Side-chain changes in an antibody Fv against a DUF5615 protein

The target is a DUF5615 domain-containing protein from Halobacteria.

Target sequence: MEYRVLVDENTSPRVAETLRGKGITAEHVHGVLSQGADDDSIATFARTNGYVVLTHDADFLDMEVRDDVPVFYYADDTMDTYAIADRVAAVIELVPDPTDLPPVVNVNEWE

Starting Fv, numbered sequentially along each chain: VH: QVQLVQSGAEVKKPGASVKVSCKAFGYSFTDNLVHWVRQAPGQGLEWVGWIFVYEGNTNYAQKFQGRVTMTRDTSISTAYMELSRLRSDDTAVYYCARLDEDEDYKYIWGQGTMVTVSS VL: DIQMTQSPSSVSASVGDRVTIACRASESNVIAVNWYQQRPGKAPQLLIYATDNLQSGVPSRFSGSGSGTDFTLTINSLQPEDFATYYCQQYFAQRWTFGGGTKLEIK

All structures and binding outcomes described here are computed predictions rather than measurements.

The first candidate has lysine in place of H:Leu33 (H: and L: mark the binder's heavy and light chains; target residues have no prefix). This CDR-H1 leucine rests against Glu17 and hydrogen-bonds to it through the backbone. The change is predicted to be very harmful. No reliable binding geometry emerges, so contacts cannot explain why a positive charge fares so poorly beside a glutamate.

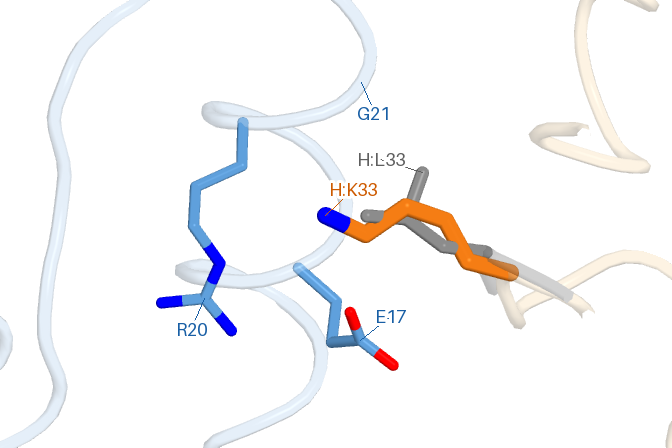
Lysine (orange) in place of H:Leu33 (gray), with the target's Glu17, Arg20 and Gly21 in blue. Each close-up shows one of several predicted models, with close polar atoms joined by dashes; the text goes by what most predictions agree on, which may be fewer bonds.

With the starting design still the running best, the next candidate has aspartate in place of L:Phe92, a CDR-L3 residue lying against Arg4 and Thr25. The calculation disfavors it. Both contacts disappear and the carboxylate sits near Glu27, suggesting that useful packing has been exchanged for charge repulsion.

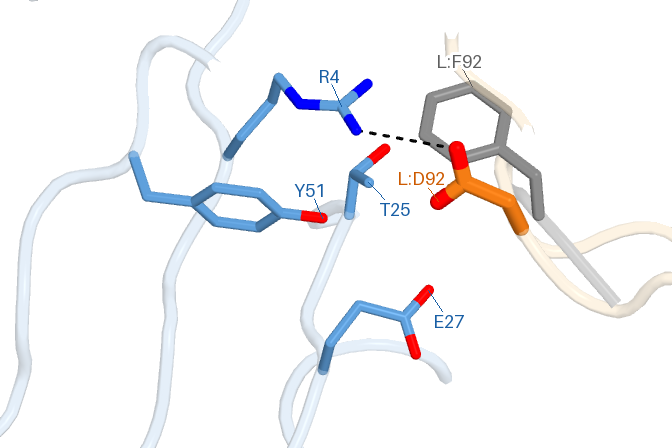
Aspartate in place of L:Phe92, with Arg4, Thr25, Glu27 and Tyr51.

In CDR-H2, lysine is tried in place of H:Glu55, which forms a salt bridge with Lys22. This change is strongly disfavored. Two positive side chains now face each other, which probably accounts for much of the penalty, although several contacts elsewhere also rearrange.

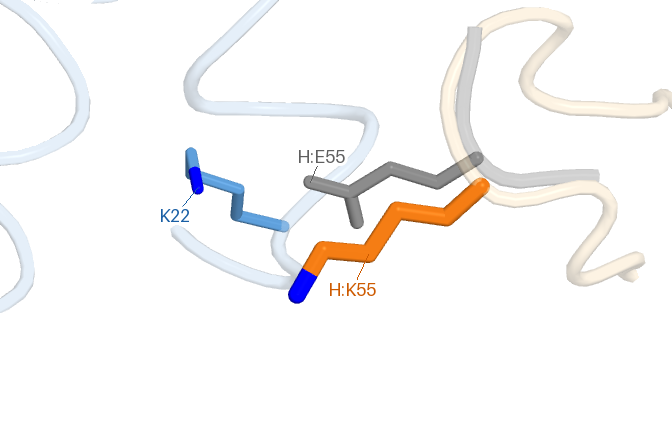
Lysine in place of H:Glu55, with Lys22.

Tyrosine in place of H:Glu101 alters a CDR-H3 residue that only grazes Arg14. The change is predicted to be harmless but brings no gain, and it is not kept. The ring lies against Pro13, Arg14 and Glu17, while H:Asp104 loses its contact with Pro13, so gains and losses may cancel.

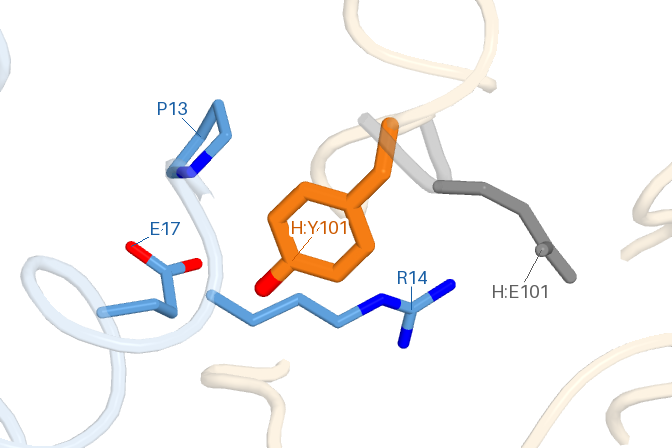
Tyrosine in place of H:Glu101, with Pro13, Arg14 and Glu17.

Further along that loop, a candidate carries isoleucine in place of H:Asp104, which rests on Pro13. It is disfavored by the calculation. Isoleucine touches both Pro13 and His30, while L:Asn53 loses contact with Ser34. The added nonpolar contact apparently does not make up for removing the carboxylate.

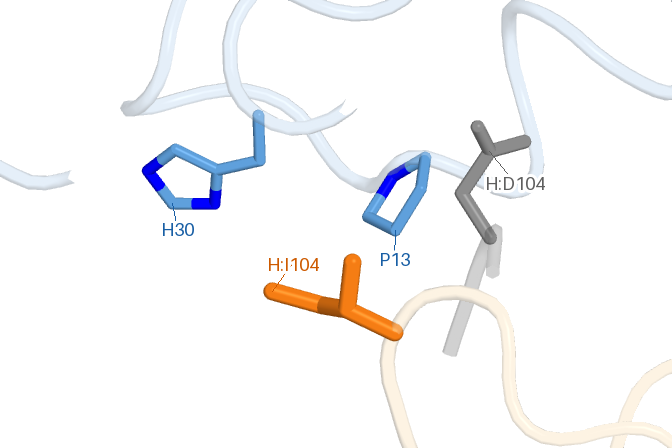
Isoleucine in place of H:Asp104, with Pro13 and His30, the earlier binder superimposed on the new pose.

Phenylalanine in place of H:Tyr54 removes the hydroxyl from a CDR-H2 ring that leans on Tyr82. The calculation is indifferent, and the running best stands. The Tyr82 contact persists, and H:Asn32 gains a hydrogen bond to Glu17. The hydroxyl thus seems dispensable.

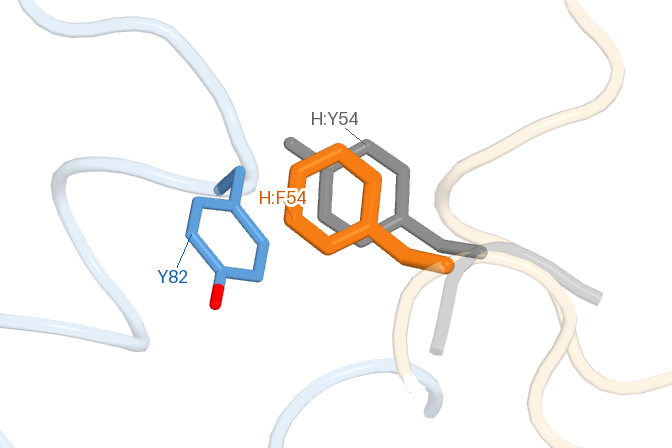
Phenylalanine in place of H:Tyr54, with Tyr82.

Another candidate has phenylalanine in place of H:Leu33, the neighbor of Glu17. The predicted harm is large. The ring retains the Glu17 contacts and reaches Arg20 and Gly21, but H:Trp50 comes off Gly21, and L:Asn53 parts from Ser34 and Gln35. Taken with the lysine result, this suggests a site that fits leucine and has little room for longer or bulkier side chains.

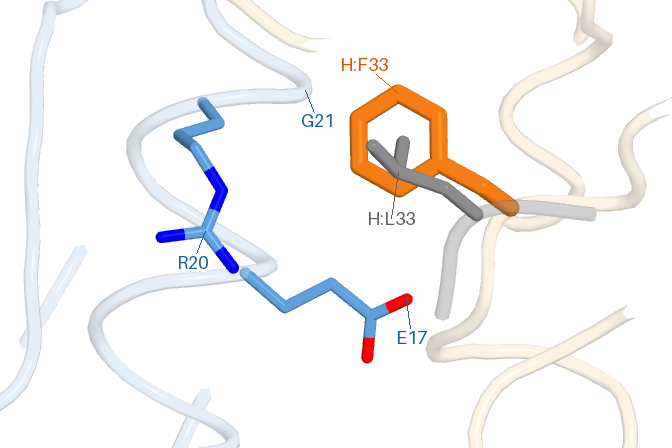
Phenylalanine in place of H:Leu33, with Glu17, Arg20 and Gly21.

Glutamate in place of H:Asp104 lengthens the side chain next to Pro13 while preserving its charge. This is predicted to be harmless, though without benefit, and aspartate stays. Glutamate makes no lasting contact with the target, so charge may matter more here than packing against Pro13.

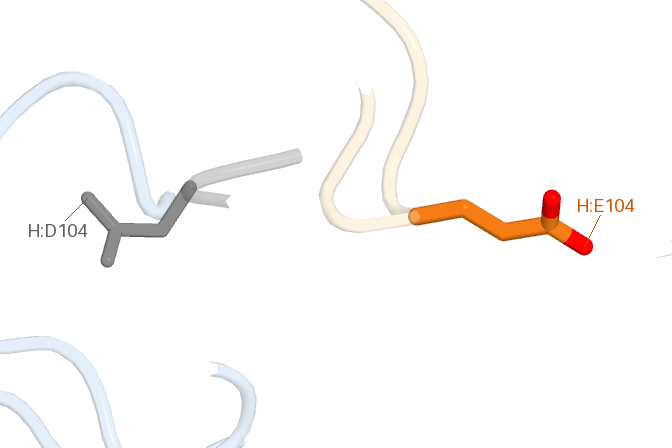
Glutamate in place of H:Asp104, the earlier binder superimposed on the new pose, with no target residue near enough to show.

Leucine in place of H:Asp104 offers Pro13 a nonpolar neighbor of similar shape. The calculation disfavors this candidate. Leucine settles against His30 instead, and L:Asn53 loses its contacts with Ser34 and Gln35. As with isoleucine, the missing negative charge is a plausible cause.

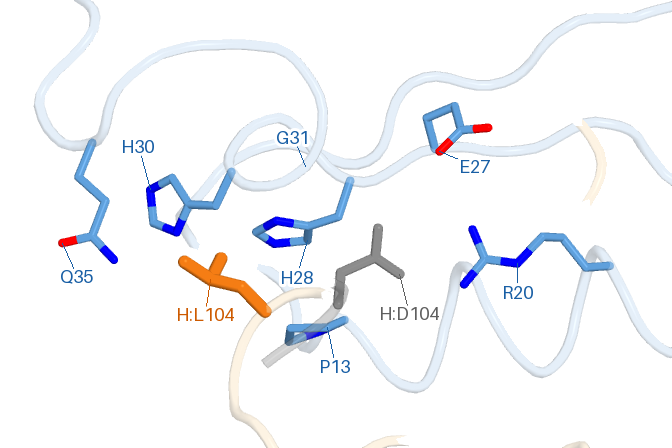
Leucine in place of H:Asp104, with nearby residues including Pro13, Arg20 and His30.

Near the start of CDR-H3, proline goes in place of H:Leu99, which lies against Glu17. The change is predicted to be helpful, and this candidate becomes the running best. Proline itself hardly reaches Glu17, but H:Tyr105 gains hydrogen bonds to Arg20 and Glu27, while the light chain gives up some contacts with Ser34 and Gln35. Proline restricts the backbone and may hold the loop in a shape that suits this surface.

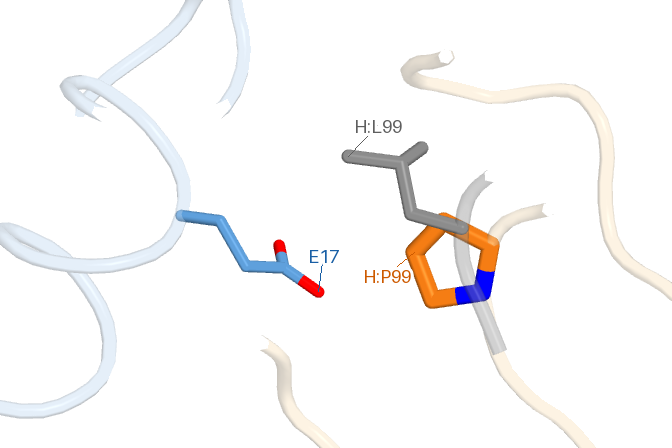
Proline in place of H:Leu99, with Glu17.

With H:Pro99 carried forward, phenylalanine is tried in place of L:Val30, a CDR-L1 residue with no persistent target contact. It is predicted to be harmful. The ring finds no steady partner on the target either, so the contacts leave this result unexplained.

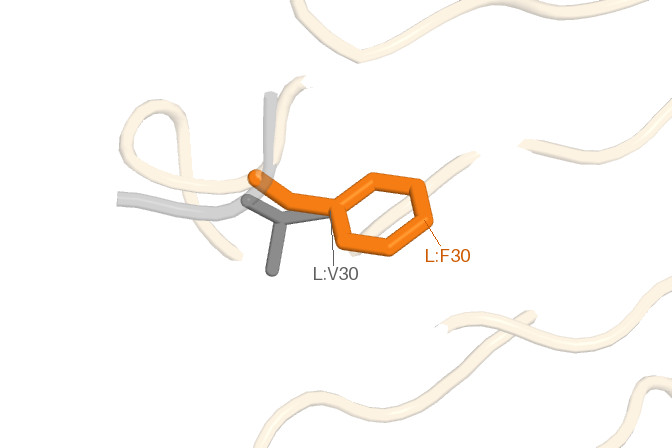
Phenylalanine in place of L:Val30, with no target residue near enough to show.

Glycine in place of L:Ala93 removes a methyl group where CDR-L3 brushes Thr25 and Glu27. The calculation neither favors nor disfavors it, and alanine is retained. Only a faint contact with Glu27 remains, suggesting that the methyl contributes little.

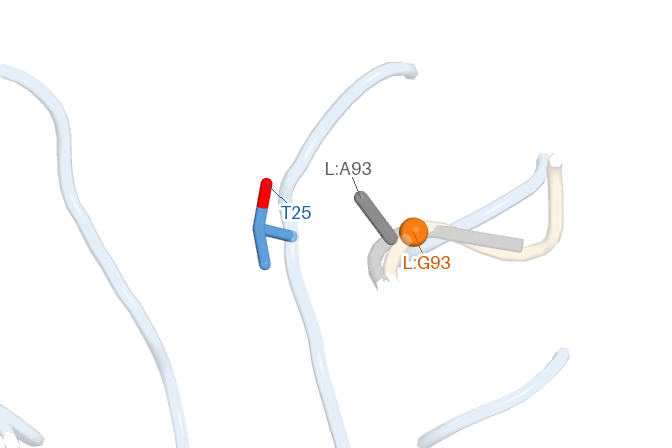
Glycine in place of L:Ala93, with Thr25.

The next candidate has glutamine in place of H:Asp104. In the running best, this aspartate touches Pro13, sits near the like-charged Glu17 and forms a salt bridge with Arg20. The change is disfavored. Glutamine keeps the Pro13 contact but loses the salt bridge. Since glutamate is the only tolerated replacement among those tried, the position appears to need negative charge rather than polarity alone.

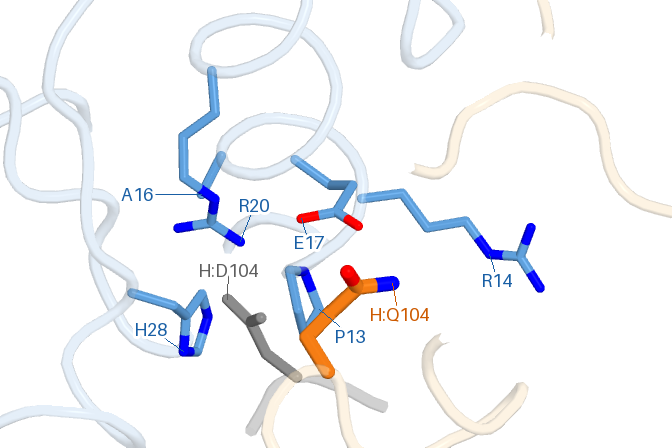
Glutamine in place of H:Asp104, with nearby residues including Pro13, Glu17 and Arg20.

Leucine in place of L:Gln94 alters a CDR-L3 side chain that lies along Arg20. The calculation strongly disfavors it. Leucine still touches Arg20, but H:Trp50 no longer does, and H:Glu55 loses its hold on Tyr82, although the light chain gains contacts with Tyr51 and Ser34. A polar amide probably suits the surroundings of the charged arginine better than a hydrocarbon does.

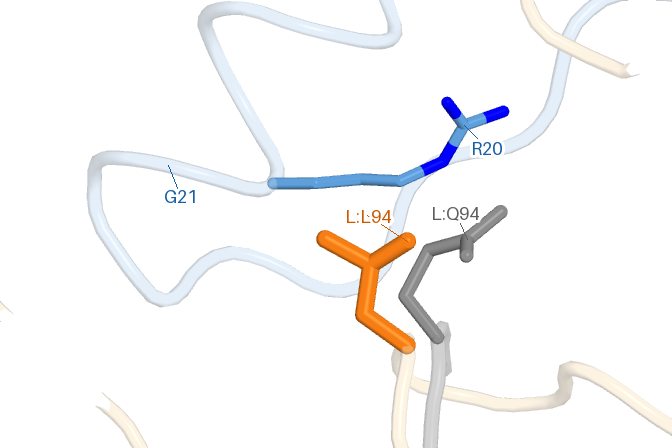
Leucine in place of L:Gln94, with Arg20 and Gly21.

Glycine in place of H:Phe52 removes the CDR-H2 ring that covers Thr18 and Gly21. This is predicted to be very harmful. The new glycine has no stable target contact, and H:Trp50 loses both Arg20 and Gly21. Because Gly21 has no side chain, the target helix likely depends on large binder residues to fill the space above it.

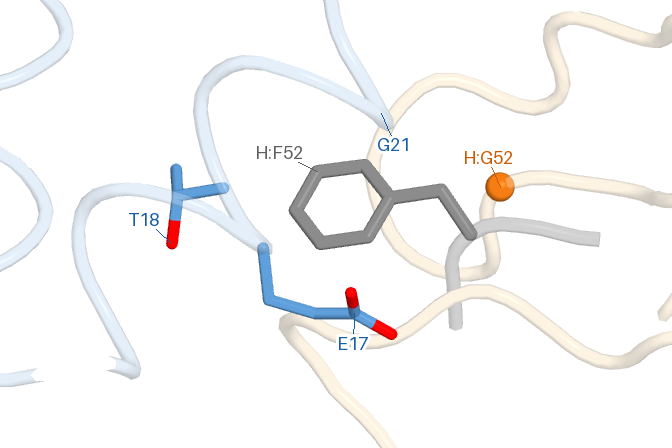
Glycine in place of H:Phe52, with Glu17, Thr18 and Gly21.

Tyrosine in place of L:Phe92 adds a hydroxyl to the ring that meets Arg4 and Thr25. The predicted effect is neutral, so phenylalanine stays. Tyrosine keeps the Thr25 contact and hydrogen-bonds to Arg4. Set beside the aspartate result, this suggests that either aromatic ring serves, with no net gain from the hydrogen bond.

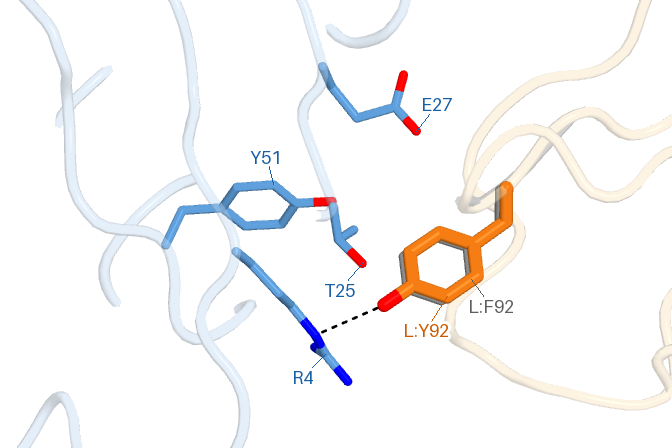
Tyrosine in place of L:Phe92, with Arg4, Thr25, Glu27 and Tyr51.

Arginine in place of H:Tyr54 brings a long, positive side chain to the position resting on Tyr82. The calculation favors this candidate, which becomes the running best. Arginine also lies against Tyr82, and the backbone of H:Glu103 gains a hydrogen bond to Arg14. Attraction between the cation and the aromatic ring could explain why arginine helps where phenylalanine does not, though the contacts do not establish this.

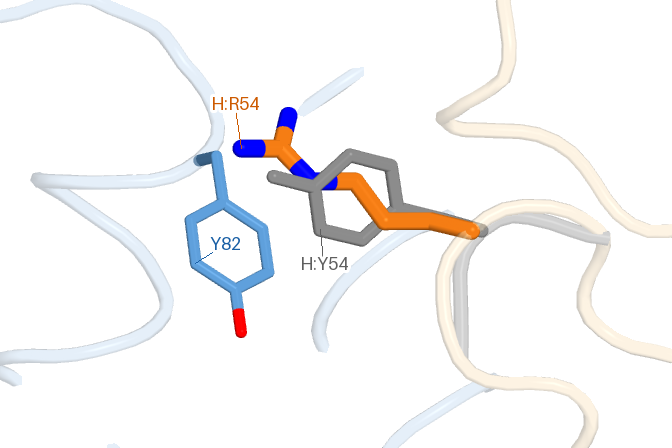
Arginine in place of H:Tyr54, with Tyr82.

The best design overall has proline in place of H:Leu99 and arginine in place of H:Tyr54. It is favored over the starting design, and its interface is predicted with confidence.

Final sequence: VH: QVQLVQSGAEVKKPGASVKVSCKAFGYSFTDNLVHWVRQAPGQGLEWVGWIFVREGNTNYAQKFQGRVTMTRDTSISTAYMELSRLRSDDTAVYYCARPDEDEDYKYIWGQGTMVTVSS VL: DIQMTQSPSSVSASVGDRVTIACRASESNVIAVNWYQQRPGKAPQLLIYATDNLQSGVPSRFSGSGSGTDFTLTINSLQPEDFATYYCQQYFAQRWTFGGGTKLEIK

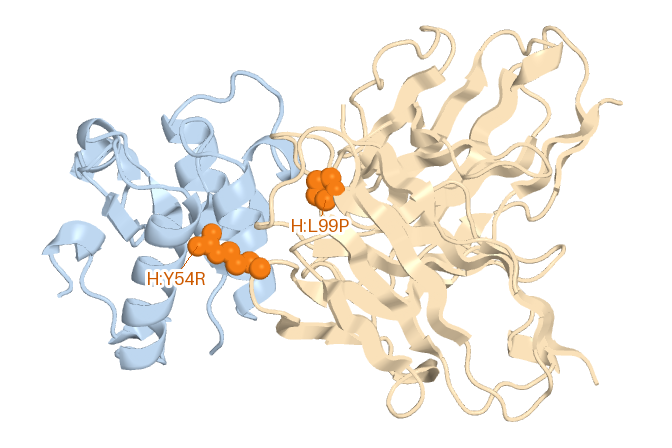
The final complex, with the target in pale blue, the binder in pale orange, and the side chains of H:Arg54 and H:Pro99 as orange spheres.

The predictions favor a binder that fits closely along the target's helical stretch from Pro13 to Lys22. This calls for a medium-sized aliphatic residue, H:Leu33, against Glu17, and aromatic bulk over Thr18 and Gly21, supplied by H:Phe52 alongside H:Trp50. Acidic side chains at H:Glu55 and H:Asp104 complement Lys22 and Arg20, and the polar L:Gln94 also flanks Arg20. Arginine is preferred against Tyr82, and proline near the start of CDR-H3, where it accompanies hydrogen bonds from H:Tyr105 to Arg20 and Glu27. An aromatic ring such as L:Phe92 suits Thr25.

The predictions argue against like charges facing Lys22 or Glu27, uncharged replacements for H:Asp104, larger residues at H:Leu33, phenylalanine at L:Val30, leucine at L:Gln94 and loss of the H:Phe52 ring. Additional contact at a changed position does not by itself improve predicted binding, so each change is best judged together with what it preserves across the rest of the interface.